Nanobody variants against a DUF3168 domain-containing protein

A tyrosine in a loop near the target's C terminus lies against the nanobody's CDR2, at a site that also includes a second tyrosine and strands bearing both acidic and hydrophobic side chains. The target is a DUF3168 domain-containing protein from Streptosporangiales. Every structure here is predicted, and every verdict on binding is computed from those models rather than measured.

Target: MTPLIIELEPLQGAGPIPLGAPFEEAGRALAAWGTPQPYAPYPGAEPLDWRLADSAVGAHVHCGSKGTVQTIELYRHPETTPQAQVLLLGLDVFATPAEQVIAHLRAHHDVVDEHDGHDLAVPSLSIGMSRPMVPDPDEDDEETIARYTTFTTVLLAGPGYYDPPPRR

Starting nanobody: EVKLVESGGGLVQPGGSLRLSCAASGFSIWFYKMGWYRQTPGKQRDLVADIAPNGDANYGDSVKGRFTISRDNTKNTVYLQMNSLKPEDTAVYYCARISSSDRELGPYWGQGTQVTVSS

Numbering is sequential along each chain and follows no antibody scheme. Our tyrosine is target Y161, and its neighbour is Y162. Mutations are always in the binder, and each step is made from and compared with the working design, the best so far.

1. Binder S28 in CDR1 grazes target E114, while N54 in CDR2 rests on target Y161, their backbones hydrogen-bonded. In which direction do S28H and N54V push predicted binding? Result: Steeply downward, and we keep the start. No reliable pose emerges. A branched valine may disturb the backbone pairing, but we cannot separate its effect from the histidine's.

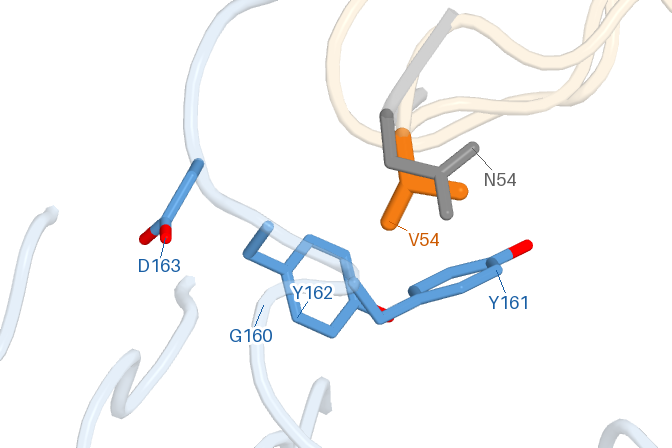
N54V laid onto the earlier pose, with the old side chain gray, the new one orange, and target G160, Y161, Y162 and D163 blue. Here and below, any dashes link polar atoms that lie close in one sampled model; only those that persist from model to model count as bonds in the text.

2. Binder F27 brushes target H115, and S100 in CDR3 sits against target H60 and E73, hydrogen-bonding to the latter. Should F27Y with S100D be avoided? Result: Not necessarily; the pair is predicted to be neutral, and is not kept. Y27 still only brushes H115. D100 puts a negative charge beside E73, which is usually unfavorable, yet the pair shows no clear cost.

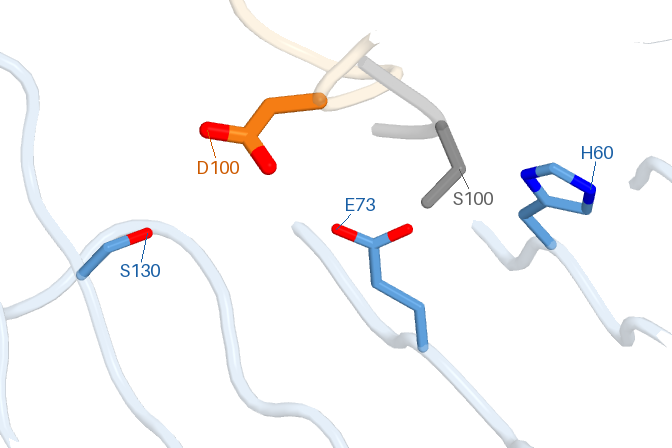
S100D beside target H60, E73 and S130.

3. Binder A52 in CDR2 leans on target Y161, and S101 in CDR3 on target Y75. Does the A52P, S101A variant represent an improvement? Result: No; modelled binding is neither better nor worse, so the start stays. P52 keeps the Y161 contact, while A101 merely skims target T153. Binder W30 gains target E114 and binder S100 loses target H60, changes that may offset each other.

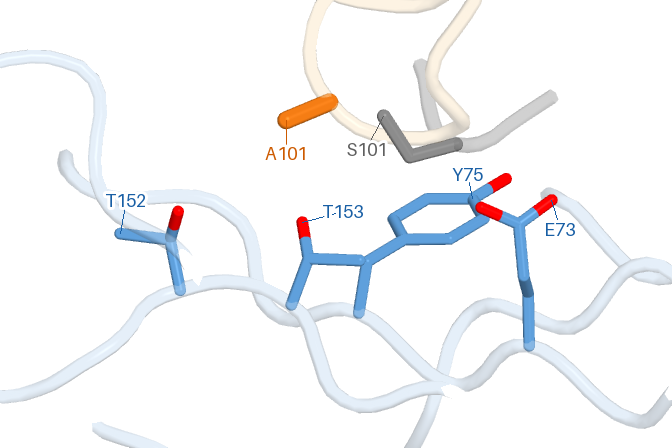
S101A with target E73, Y75, T152 and T153.

4. Return to binder F27, at the fringe of target H115, and S101, against target Y75. Which way do F27A and S101V push binding? Result: Nowhere; the prediction stays put, as does the working design. A27 still grazes H115 and V101 meets both target H60 and Y75, but binder G26 loses its backbone hydrogen bond to H115. The ring at 27 seems dispensable, at least in this pairing.

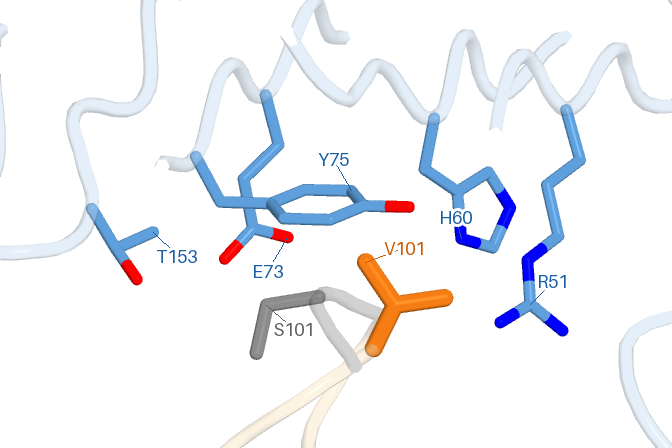
S101V among target R51, H60, E73, Y75 and T153.

5. Binder P53 in CDR2 nestles against target Y161 and Y162, while D102 in CDR3 lightly touches target R51 and Y75. Should P53F with D102Y be avoided? Result: Yes, predicted binding drops sharply, and neither is kept. With no trustworthy pose, we have no contacts to read. Phenylalanine may be too large for the proline's place, though either mutation could be responsible.

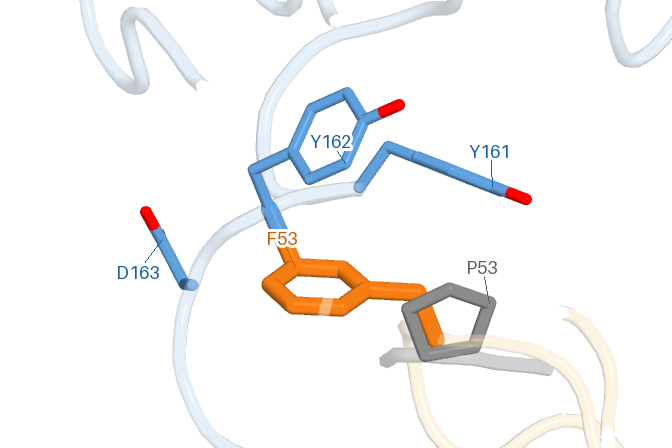
P53F with target Y161, Y162 and D163.

6. Now take binder D102 alone, with its faint reach toward target R51 and Y75. Is D102N an improvement? Result: No, a predicted regression, which we leave behind. N102 has no lasting target contact. Binder E104 gains target P78, but binder G26 and N54 lose their backbone hydrogen bonds to the target, and S100 leaves target H60. Perhaps the negative charge helps position CDR3 near R51.

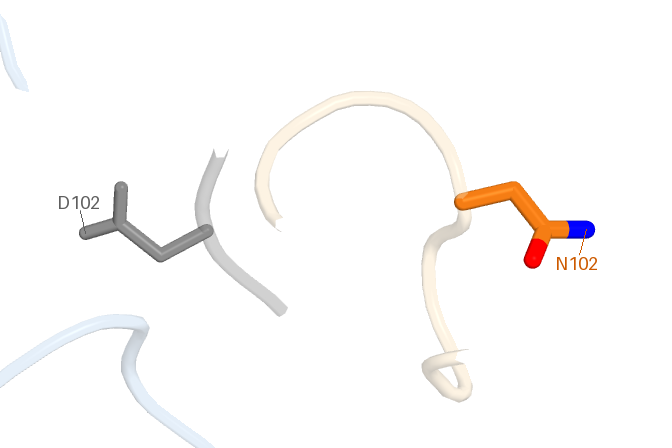
D102N, with the old binder laid onto the new pose and no target residue close enough to draw.

7. Binder Y32 in CDR1 lies against target D119 and hydrogen-bonds to it, and P53 rests on target Y161 and Y162. In which direction do Y32L and P53R move binding? Result: Far downward in the prediction, so the start remains. The model finds no dependable pose. Leucine lacks the hydroxyl to bond with D119, and arginine may crowd the tyrosines; either or both could matter.

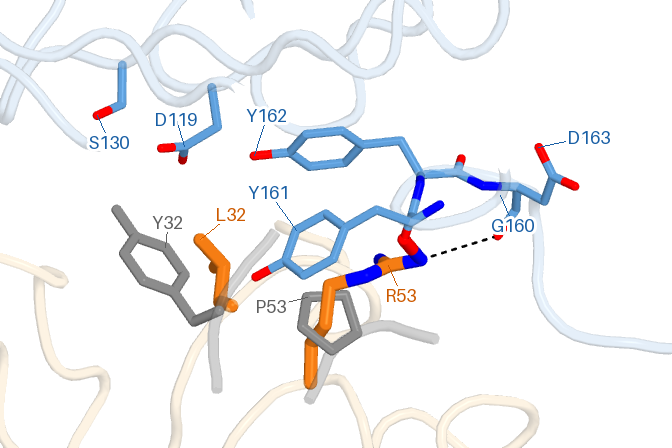
P53R and Y32L with target D119, S130, Y161 and Y162.

8. Binder S100 touches target H60 and hydrogen-bonds to target E73. Should S100T be avoided? Result: Not necessarily; computed binding is about the same, and serine stays. The pose shifts, with T100 still touching and bonding to E73 but leaving H60, while binder R103 reaches target Y75. Threonine retains a hydroxyl, which may let it stand in for serine.

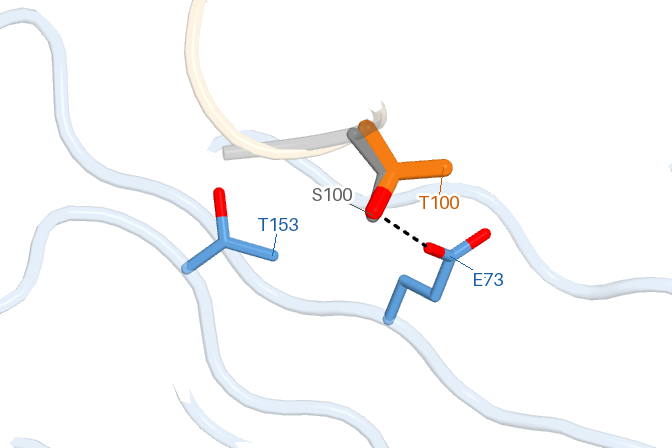
S100T near target E73 and T153, with the old binder laid onto the new pose.

9. Binder P53 meets the target's Y161 and Y162, and S100 its H60 and E73. Does the P53V, S100P variant improve binding? Result: No, it is predicted to bind less well and is set aside. V53 still meets both tyrosines and P100 touches E73, without the hydrogen bond. In a shifted pose, binder G26 and N54 lose their backbone hydrogen bonds, and binder F31 leaves target Y162. Removing one proline and adding another could reshape either loop.

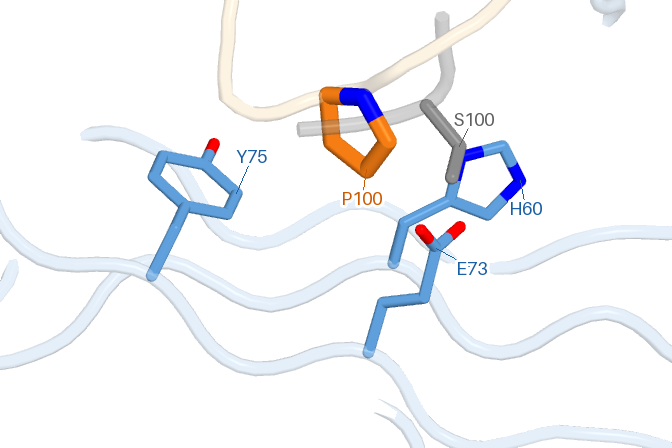
S100P with target H60, E73 and Y75.

10. Binder S99 in CDR3 makes no persistent contact with the target. In which direction does S99T push predicted binding? Result: Upward, and S99T joins the working design. T99 has no persistent contact either, but binder L47 now reaches target P41, and binder D50 hydrogen-bonds to target Y42. The effect is presumably indirect, perhaps because the branched side chain steadies CDR3.

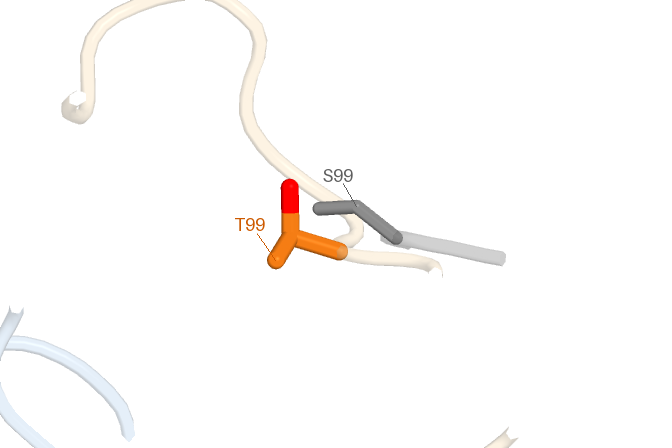
S99T, with no target residue near enough to draw.

11. Binder P53 holds its ring against target Y161 and Y162. Should P53G be avoided? Result: Yes, expected binding falls a long way, and proline stays. G53 only grazes Y161, and the pose moves: binder W30 loses target A121, and binder F31 loses target G128 and M129. Proline probably supplies both a compact surface for the aromatic rings and a stiff backbone, and glycine offers neither.

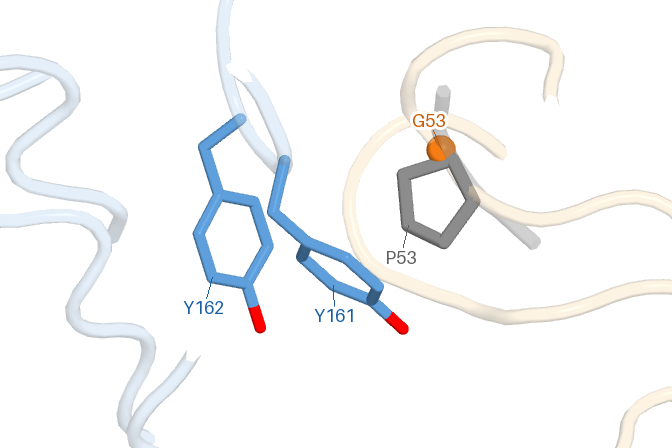
P53G beside target Y161 and Y162.

12. Binder W30 in CDR1 covers target V112, A121 and Y162, and hydrogen-bonds to the Y162 backbone. Does W30Y represent an improvement? Result: Yes, a predicted improvement, carried forward with S99T. Y30 gives up A121 but keeps the other contacts and the hydrogen bond. Binder F31 moves from target G128, M129 and S130 onto target V112 and E114, suggesting that the smaller ring leaves its neighbour room to settle.

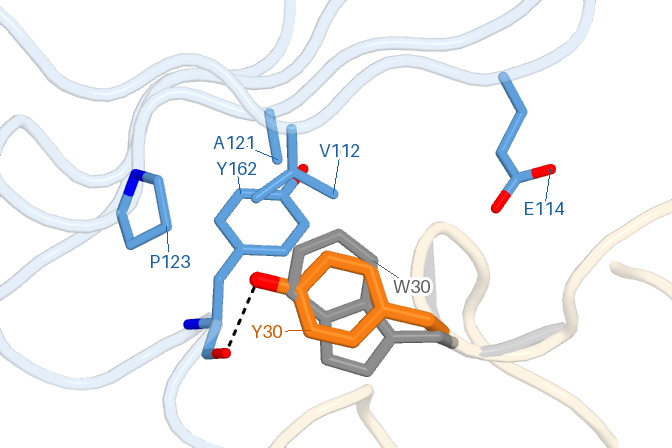
W30Y among target V112, E114, A121, P123 and Y162.

13. Binder P53 still sits on target Y161 and Y162, while R103 in CDR3 has no regular partner on the target. Which way do P53G and R103E together push binding? Result: Downward in the model, and neither is adopted. G53 just brushes target Y161 and D163, and E103 finds no steady partner. Binder Y30 gains target A121, P165 and P166, while binder D46 loses target P43. Step 11 makes the glycine the likelier cause.

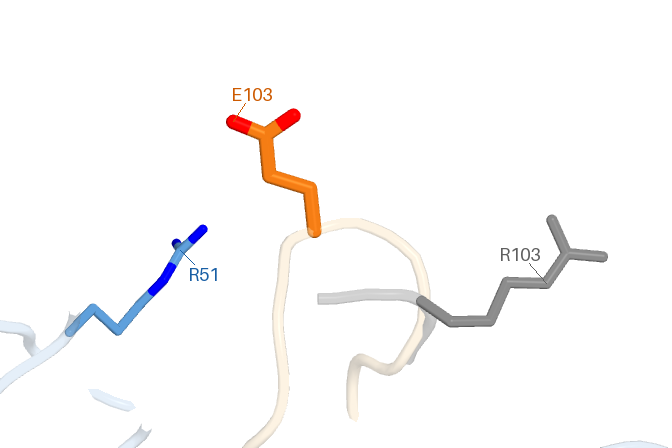
R103E with target R51, the old binder laid onto the new pose.

14. Consider binder R103 by itself, still without a stable target contact. Should R103E be avoided? Result: Not necessarily; it is neutral in the prediction, and arginine stays. E103 forms salt bridges with target R76 and R147 and lies against target P78 and T152. Exposed salt bridges may do little more than repay the cost of displacing water. This also points to P53G as the main liability in step 13.

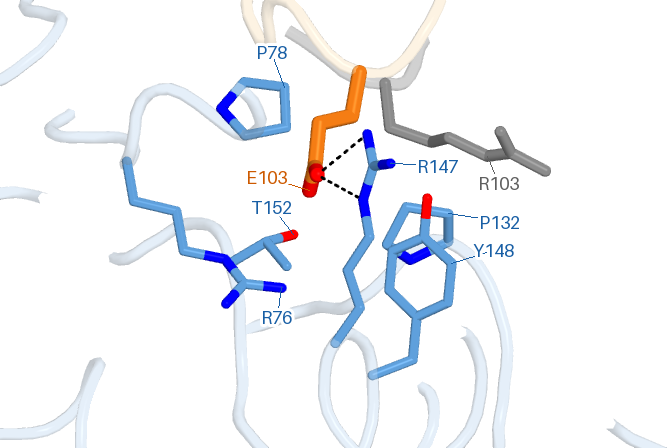
R103E among target R76, P78, R147 and T152.

15. In the working design, binder S100 hydrogen-bonds to target E73, and S101 skims target Y75 and T153. Does the S100V, S101A variant improve binding? Result: Yes, modelled binding improves, and both mutations are kept. V100 fits against target A59, H60, E73 and Y75, with a backbone hydrogen bond to E73, while A101 only grazes T153. Binder L47 picks up target P41, and binder R103 target H60. Valine's broader nonpolar contact is a plausible reason, but neither mutation is tested alone.

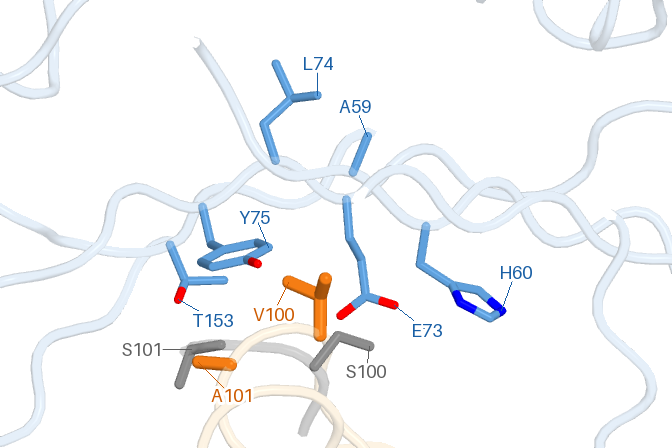
S100V and S101A with target A59, H60, E73, Y75 and T153.

16. Binder Y30 lies on target V112 and Y162, bonding to the latter's backbone, and P53 meets target Y161 and Y162. In which direction do Y30L and P53F push predicted binding? Result: Sharply downward, so the working design stands. No convincing pose is found. Leucine cannot make tyrosine's side-chain hydrogen bond, and P53F also appears in the large drop of step 5, but neither is isolated.

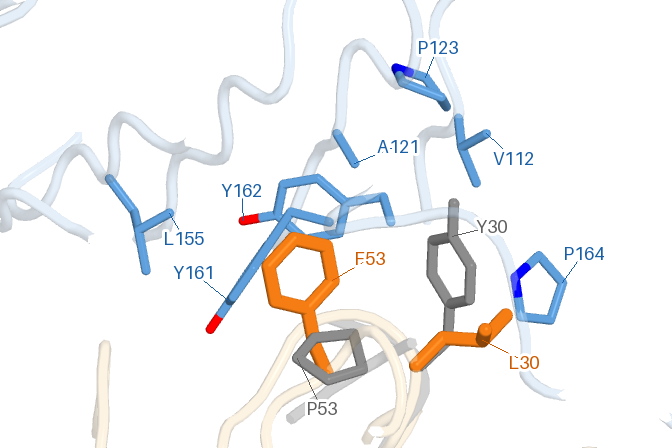
P53F and Y30L laid onto the earlier pose, near target V112, A121, Y161 and Y162.

The best design overall carries W30Y, S99T, S100V and S101A, and is predicted to bind far better than the start, with a confidently modelled interface.

Final nanobody: EVKLVESGGGLVQPGGSLRLSCAASGFSIYFYKMGWYRQTPGKQRDLVADIAPNGDANYGDSVKGRFTISRDNTKNTVYLQMNSLKPEDTAVYYCARITVADRELGPYWGQGTQVTVSS

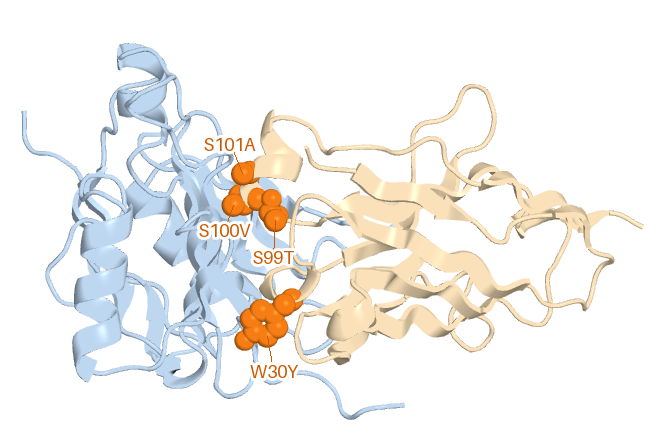
The whole final complex, with the target pale blue, the binder pale orange, and side chains that differ from the start as orange spheres.

So what does this target want? At its Y161 and Y162, the predictions favor a compact, rigid proline at binder position 53, with N54 pairing backbone to backbone alongside. In CDR1 they favor aromatics: tyrosine over tryptophan at 30, F31 against the strands around target V112 and A121, and Y32 bonded to target D119. In CDR3 they favor threonine at 99, valine at 100 together with alanine at 101 near target E73 and Y75, and aspartate over asparagine at 102. Binder L47, D50 and N58 around target Y42, and a salt bridge from binder E104 to target R51, extend the modelled interface, though no step tests them.

The predictions argue against replacing binder P53: every variant that does so fares worse, although only glycine is tried alone. They also counsel caution with N54V, Y32L and Y30L, each seen only in a pair that fares far worse. Extra salt bridges from binder position 103 bring no predicted gain.